Interviewer: The target is the molybdopterin synthase sulfur carrier subunit: MIQIKFFASLRESIGTSSLNLEYAGESTVADVAKELFERGEEWRLLEERDVLCAVNQTLCGKDAIVNDGDEIAFFPPVTGG

The starting nanobody, numbered sequentially: EVQLVESGGGLVQPGGSLRLSCAASGRTFSIYNYGWFRQAPGKGRELVASILDYNDRTYYPDSVEGRFTISRDNAKRMVYLQMNSLRAEDTAVYYCAALSIDEDDELQIYWGQGTQVTVSS

Computed backbone of the complex, before any changes:
């Protein structure tokens, strides 16, 4: 399983703060985001170039490799209040 | 609140090197990740290096792998980016960023004002 977390305006737009996804083998952050697009059009905001990500708390690009048990965070470049 | 101030940018010829510095001040004990981003005109901000505060875990995209090295000195509250073998496409404003998360899972990202790097013959 991969745990995915959403922060700030992304959490609000998607309507959830987290979800779990079954690990499908060799994947990148972008591939994981693509899996979510089948759930609805609101998930396509994850493709926007200003959306940032981290894998296991390490800032990374969307080309970063994701392994089983990893945690992915998506967040906008401006957070907090 | 955290403040970040970048320095070390400038004009350099292709193949040259620069070392960028980022001084962090304020409530820095809650930061667990530092990163360097760059932004060329008309493009979004691109992550070029990051380092996790708790260990040696780093990340580099393919475009800079082997050429850029991120490092930190926690005693001095400094983060560095060593850039080698610079190319014209590395021309951009470079931003230091710091990622903090509190006990309520609220994520905070802090940005510096940026430092210009220009690679030109």
């Amino acid at each position: 399983m991969i745990q995915i977390k959403f922060f700030a305006s992304l959490r609000e737009s998607i309507g959830t703060s987290s979800l779990n996804l079954e690990y499908a083998g060799e994947s990148t952050v972008a591939d994981v985001a693509k899996e979510l697009f089948e759930r609805g059009e609101e998930w396509r905001l994850l493709e926007e170039r200003d959306v940032l990500c981290a894998v296991n708390q390490t800032l990374c690009g969307k080309d970063a490799i994701v392994n089983d048990g990893d945690e992915i965070a998506f967040f906008p470049p401006v957070t907090g209040g | 609140e955290v403040q970040l101030v970048e320095s070390g940018g400038g004009l350099v010829q292709p193949g040259g090197s620069l070392r960028l510095s980022c001084a962090a001040s304020g409530r820095t004990f809650s930061i667990y990740n530092y990163g360097w981003f760059r932004q060329a005109p008309g493009k979004g901000r691109e992550l070029v290096a990051s380092i996790l505060d708790y260990n040696d875990r780093t990340y580099y995209p393919d475009s800079v792998e082997g050429r850029f090295t991120i490092s930190r000195d926690n005693a001095k509250r400094m983060v560095y980016l060593q850039m080698n073998s610079l190319r014209a496409e590395d021309t951009a404003v470079y931003y230091c960023a710091a990622l903090s998360i509190d006990e309520d899972d609220e994520l905070q990202i802090y940005w510096g004002q940026g430092t210009q790097v220009t690679v030109s013959s």

Designer: Every structure and change in binding here is predicted, not measured.

Interviewer: The first step gives the binder aspartate in place of Gly35 and Ser50, leucine in place of Tyr59 and threonine in place of Ile109. On the target, Gly35 grazes Leu59, Ser50 hydrogen-bonds to Leu59, Tyr59 to Gly61 and Asp63, and Ile109 to Thr79. Would I regret ordering this?

Designer: Probably; predicted binding gets far worse. No reliable pose emerges. Burying acids near target Leu59 may be costly, but the substitutions can't be separated.

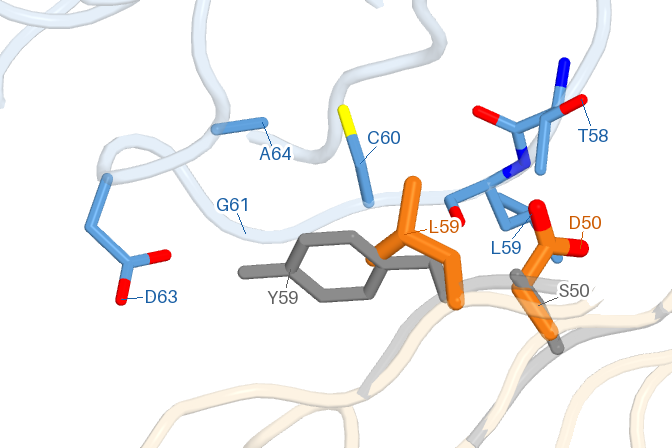
Leucine in place of Tyr59 and aspartate in place of Ser50, overlaid on the parent pose (old side chains gray, new orange), with target Leu59, Cys60 and Asp63 in blue. Throughout, dashed lines are the polar contacts of just the one model drawn; the text follows the consensus of the predictions, so the two can differ.

Interviewer: Binder Ile101 has no stable partner. Would asparagine in its place strengthen the grip?

Designer: No, predicted binding stays roughly where it was. Asparagine finds no partner either, and the parent sequence stands.

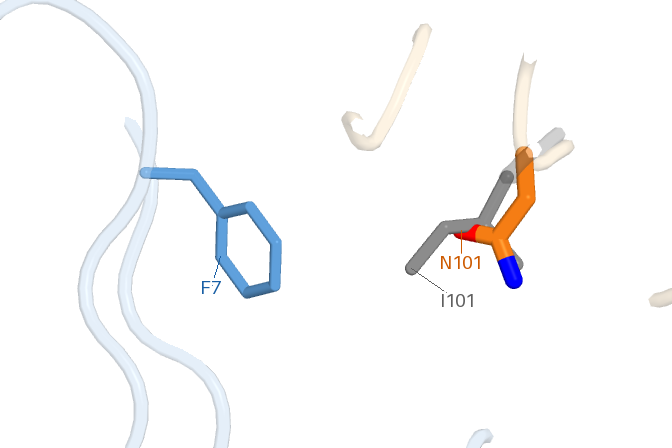
Asparagine in place of Ile101, with target Phe7.

Interviewer: Next, phenylalanine in place of Asn33, and glutamine in place of Asp105, Glu106 and Ile109. The originals respectively bond to target Gln57, graze Phe7, salt-bridge Arg11 and bond to Thr79. Gain or loss?

Designer: A large predicted loss, with no dependable pose. Crowding at binder position 33 or losing the charge pair could contribute.

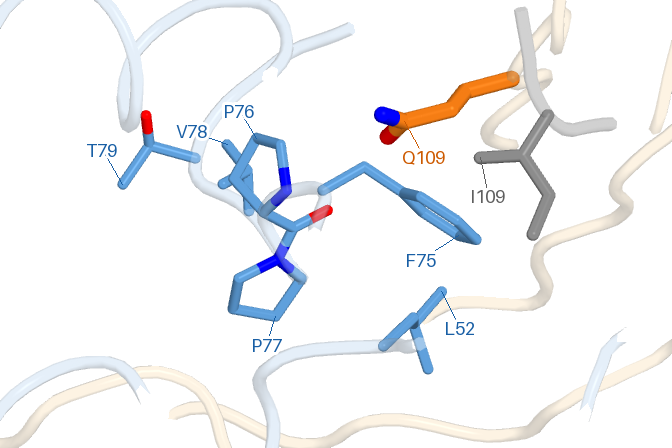
Glutamine in place of Ile109, with target Phe75 and Thr79.

Interviewer: Weaker or stronger: proline in place of Gln108, which only brushes target Thr79 and Gly80?

Designer: Much weaker, as modelled. Proline makes no lasting contact, and binder Tyr32 and Asn33 lose packing against target Gln57 and Leu59. Its rigid backbone may reshape the loop and shift the binder.

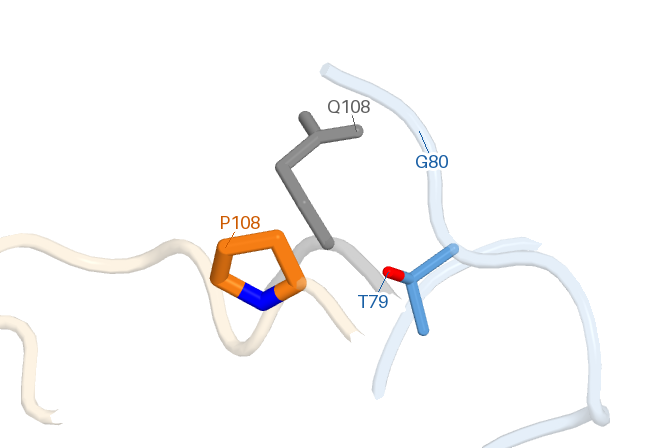
Proline in place of Gln108, with target Thr79 and Gly80.

Interviewer: Now leucine in place of Asn33 and Gln108, methionine in place of Ser50 and arginine in place of Tyr59. Gln108 brushes target Thr79; the others bond to the target backbone at Gln57, Leu59 and Gly61. What is the expected effect?

Designer: Expected to diminish binding greatly. No convincing complex forms, perhaps because longer side chains obstruct that close backbone approach.

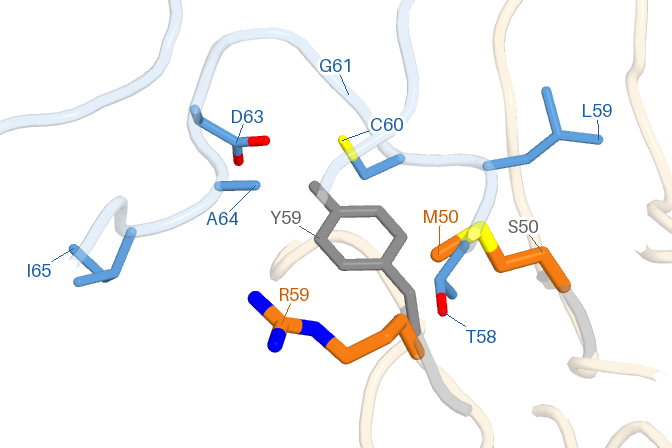
Arginine in place of Tyr59 and methionine in place of Ser50, overlaid on the parent pose, with target Leu59, Cys60 and Asp63.

Interviewer: Any benefit from lysine in place of Tyr34 and Gly35, both skimming target Leu59, plus valine in place of Leu107, which rests against target Phe7, Phe75 and Thr79?

Designer: None; it's a severe predicted liability. The pose is uncertain, but charges near a hydrophobic patch and valine's shorter reach are plausible causes.

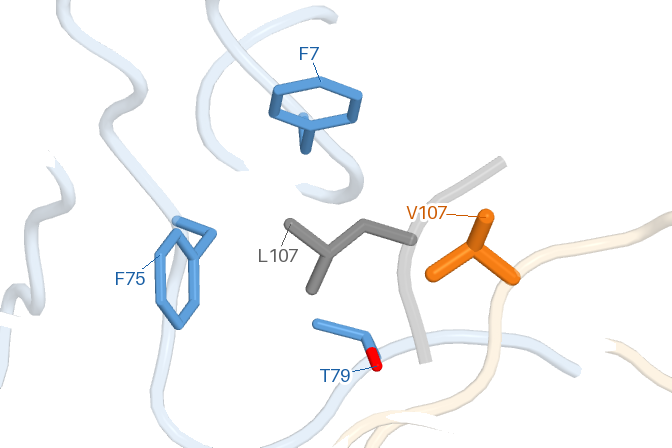
Valine in place of Leu107, overlaid on the parent pose, with target Phe7, Phe75 and Thr79.

Interviewer: Take threonine, leucine, isoleucine and methionine in place of Asn33, Ser50, Arg57 and Leu107, respectively. On the target, the first two touch Leu59, the third grazes Asn56 and Thr58, and the fourth covers Phe7 and Phe75. An order I'd regret?

Designer: Probably; computed binding is far worse, without a trustworthy pose. Every variant replacing binder Ser50 fares badly, suggesting its small hydroxyl matters, though it never changes alone.

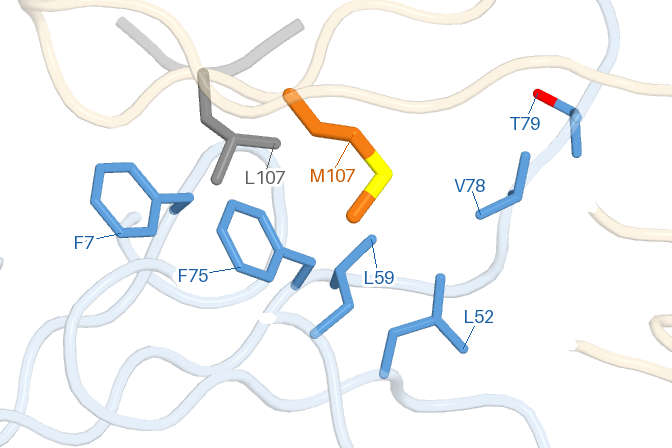
Methionine in place of Leu107, with target Phe7 and Phe75.

Interviewer: Binder Tyr34 skims target Leu59, binder Leu52 meets target Gln57, and binder Ile101 is unengaged. Would asparagine in place of Leu52, with methionine in place of the other two, tighten the grip?

Designer: No, predicted binding is about the same, so the parent sequence stays. Asn52 hydrogen-bonds to target Gln57 and Thr58, and Met101 reaches target Phe7, but packing lost elsewhere may offset that.

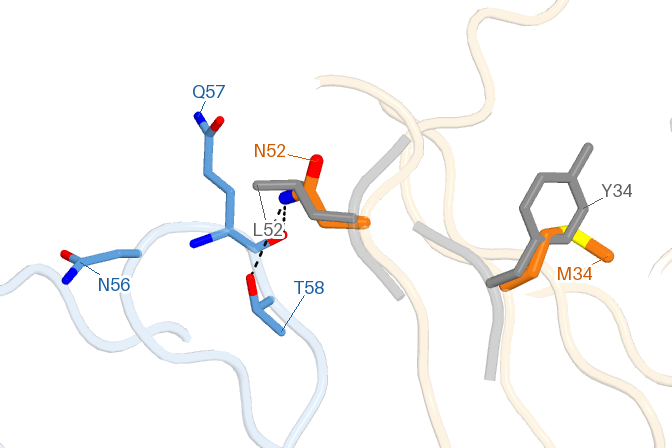
Asparagine in place of Leu52 and methionine in place of Tyr34, with target Asn56, Gln57 and Thr58.

Interviewer: Consider methionine, isoleucine and phenylalanine in place of Tyr32, Tyr59 and Ile109, which contact target Gln57, the Cys60 loop and Thr79, respectively. Gain or loss?

Designer: A heavy predicted loss, with no settled pose. Isoleucine lacks binder Tyr59's ring and hydroxyl, which is one possible cause.

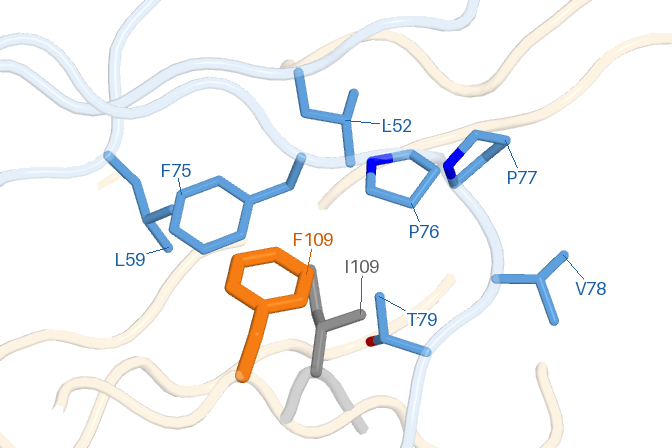
Phenylalanine in place of Ile109, with target Phe75 and Thr79.

Interviewer: Binder Asn33 bonds to target Gln57's backbone and lies against its neighbors Thr58 and Leu59. Weaker or stronger with serine in its place?

Designer: Stronger, as predicted, and this becomes the parent sequence. Ser33 hydrogen-bonds to the backbones of both target Gln57 and Leu59, so a short hydroxyl seems to fit better. Binder Glu106 and Gln108 also gain bonds to target Ala8 and Thr79.

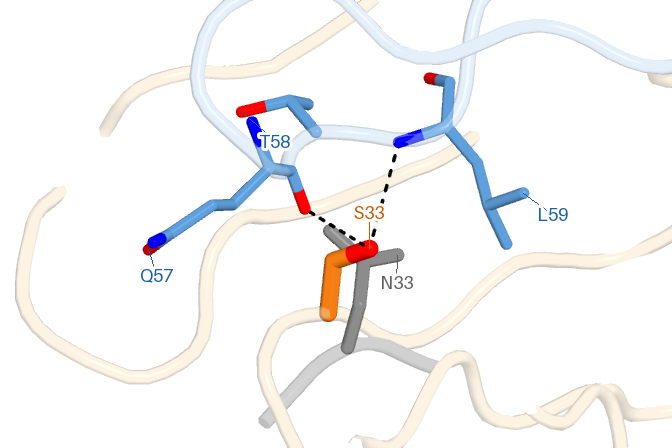
Serine in place of Asn33, with target Gln57, Thr58 and Leu59.

Interviewer: What should I expect from proline, glutamine and glycine in place of Leu52, Tyr59 and Leu99? On the target, the first touches Gln57 and Thr58, the second the Cys60 loop, the third Leu59 and Phe75.

Designer: Expect much diminished binding. Pro52 keeps only target Thr58, while Gln59 and Gly99 hardly reach the target. Lost packing and the tyrosine's missing hydrogen bonds probably add up.

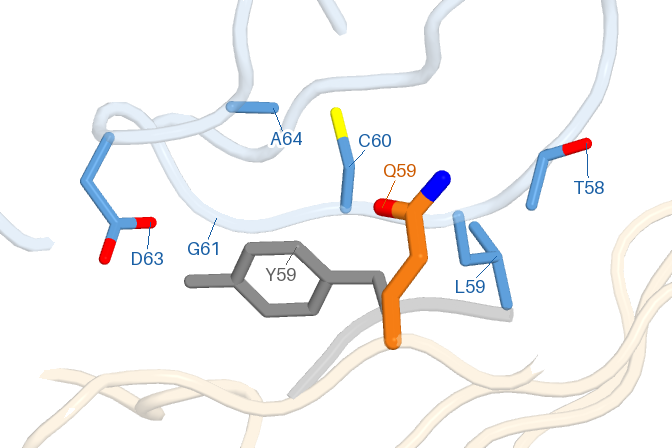
Glutamine in place of Tyr59, with target Cys60, Gly61 and Asp63.

Interviewer: Any benefit from phenylalanine, asparagine and valine in place of Tyr32, Leu52 and Ile109? The first two meet target Gln57; Ile109 now contacts target Leu52, Phe75, Pro77 and Thr79.

Designer: Yes, a predicted benefit, and all three carry forward. Phe32 retains target Gln57, and Val109 retains target Phe75 and Thr79. Asn52 hydrogen-bonds to target Thr58 and the backbones of Asn56 and Gln57. Its amide plausibly suits this polar loop, though an earlier combination containing it is neutral.

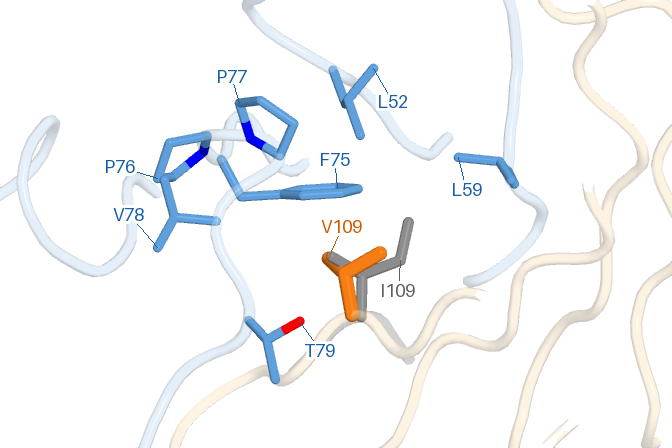
Valine in place of Ile109, with target Phe75, Pro77 and Thr79.

Interviewer: Binder Leu99 sits against target Leu59 and Phe75. Would I regret isoleucine in its place?

Designer: Probably; predicted binding gets far worse. Isoleucine touches the same residues, yet binder Asn52 loses both backbone bonds. Branching nearer the main chain may shift the fit; the local contacts don't explain so large a drop.

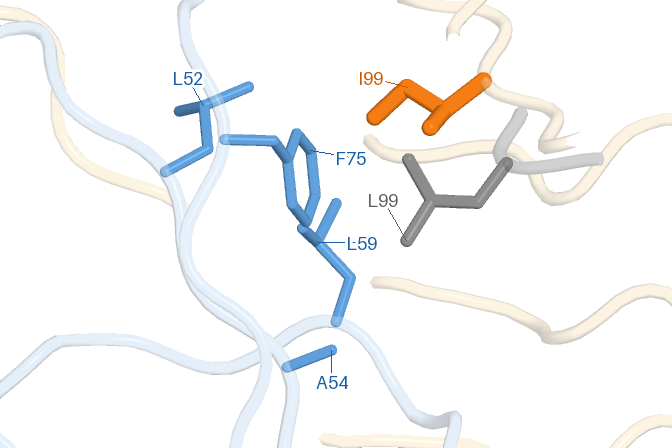
Isoleucine in place of Leu99, with target Leu59 and Phe75.

Interviewer: Would lysine, isoleucine and glutamine in place of Asn52, Leu107 and Val109 strengthen the grip? Asn52 bonds along target residues 56 to 58, Leu107 covers target Phe7 and Phe75, and Val109 holds target Phe75 and Thr79.

Designer: No, the modelled grip weakens. Ile107 keeps both rings, Gln109 trades target Thr79 for backbone bonds to Pro76 and Val78, and Lys52 bonds only to target Asn56. Losing the asparagine's network may outweigh the additions.

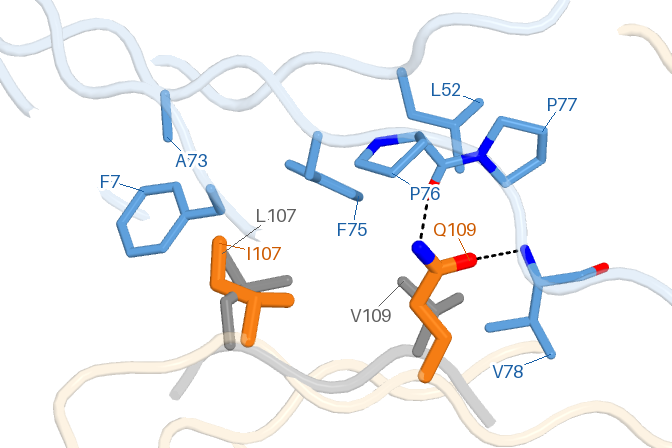
Glutamine in place of Val109 and isoleucine in place of Leu107, with target Phe7, Phe75 and Val78.

Interviewer: Now glycine in place of Ser30 and valine in place of Ile31 and Tyr54, all lacking stable contacts, plus methionine in place of Leu107, on target Phe7 and Phe75. Gain or loss?

Designer: A predicted gain, giving a new parent sequence. Met107 keeps both rings and bonds through its backbone to target Thr79, while binder Ile101 reaches target Phe7. Flexible methionine may suit that aromatic patch, but the other substitutions, still unengaged, could help indirectly.

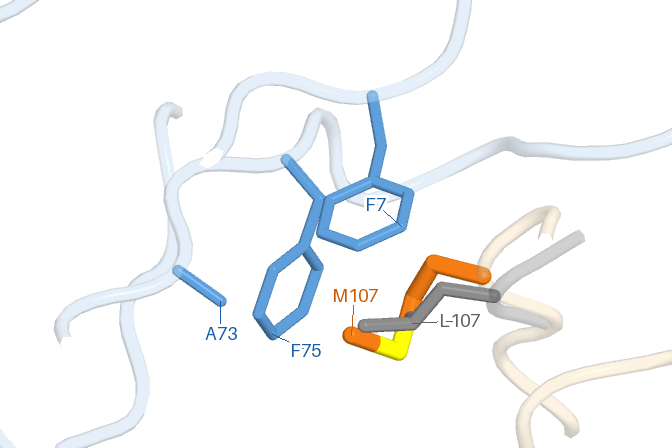
Methionine in place of Leu107, with target Phe7, Ala73 and Phe75.

Interviewer: Weaker or stronger: aspartate in place of Phe32, which leans on target Gln57?

Designer: Weaker, by prediction. Aspartate still touches Gln57, but binder Asn52 loses its bond there and binder Glu106 releases target Ala8 and Arg11. New contacts, including binder Asp105 pairing with target Lys5, apparently don't compensate. The ring may steady the pose.

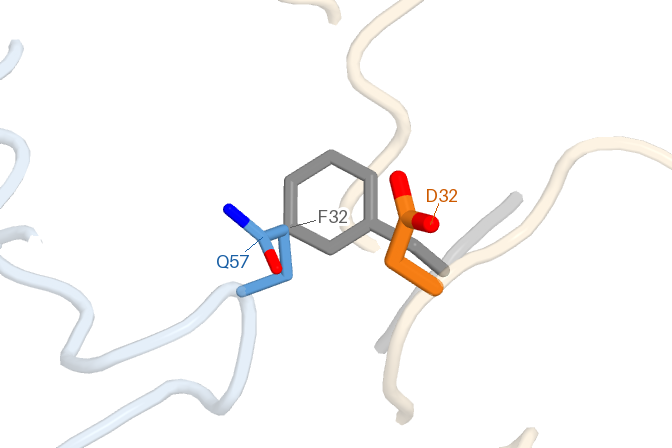
Aspartate in place of Phe32, with target Gln57.

Interviewer: Which design is best overall?

Designer: The one carrying Gly30, Val31, Phe32, Ser33, Asn52, Val54, Met107 and Val109. Its interface is confidently modelled, and its predicted binding is far better than at the start: EVQLVESGGGLVQPGGSLRLSCAASGRTFGVFSYGWFRQAPGKGRELVASINDVNDRTYYPDSVEGRFTISRDNAKRMVYLQMNSLRAEDTAVYYCAALSIDEDDEMQVYWGQGTQVTVSS

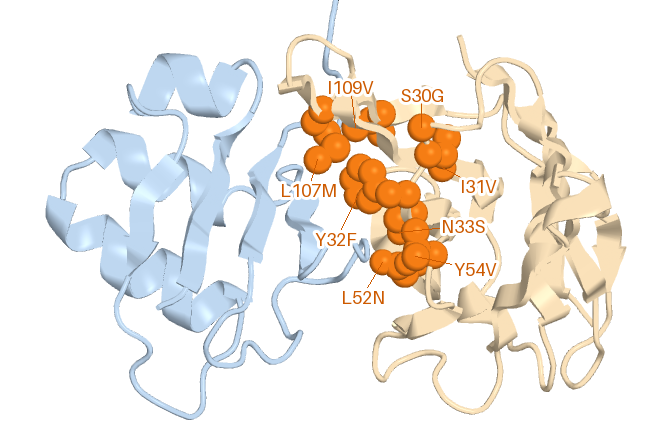
The final complex, with the target pale blue, the binder pale orange and substituted side chains as orange spheres.

Interviewer: What does this target want from a binder?

Designer: The predictions favor compact hydrogen-bonding side chains, binder Ser33, Ser50 and Asn52, along the target backbone from Asn56 to Leu59. Aromatics flank them: Phe32 on target Gln57, and Tyr59 on target Cys60, Gly61 and Asp63.

They also favor hydrophobic cover for target Phe7, Leu52, Leu59 and Phe75, supplied by binder Phe37, Leu47, Leu99, Ile101, Met107 and Val109. Binder Glu106 pairs with target Arg11, Trp111 bonds to target Pro77, and the binder backbone at 107 and 109 holds target Thr79.

In the binder, single substitutions argue against aspartate at 32, isoleucine at 99 and proline at 108. Combinations argue, less certainly, against charge at 35, bulk at 33 or 50, and replacing Tyr59.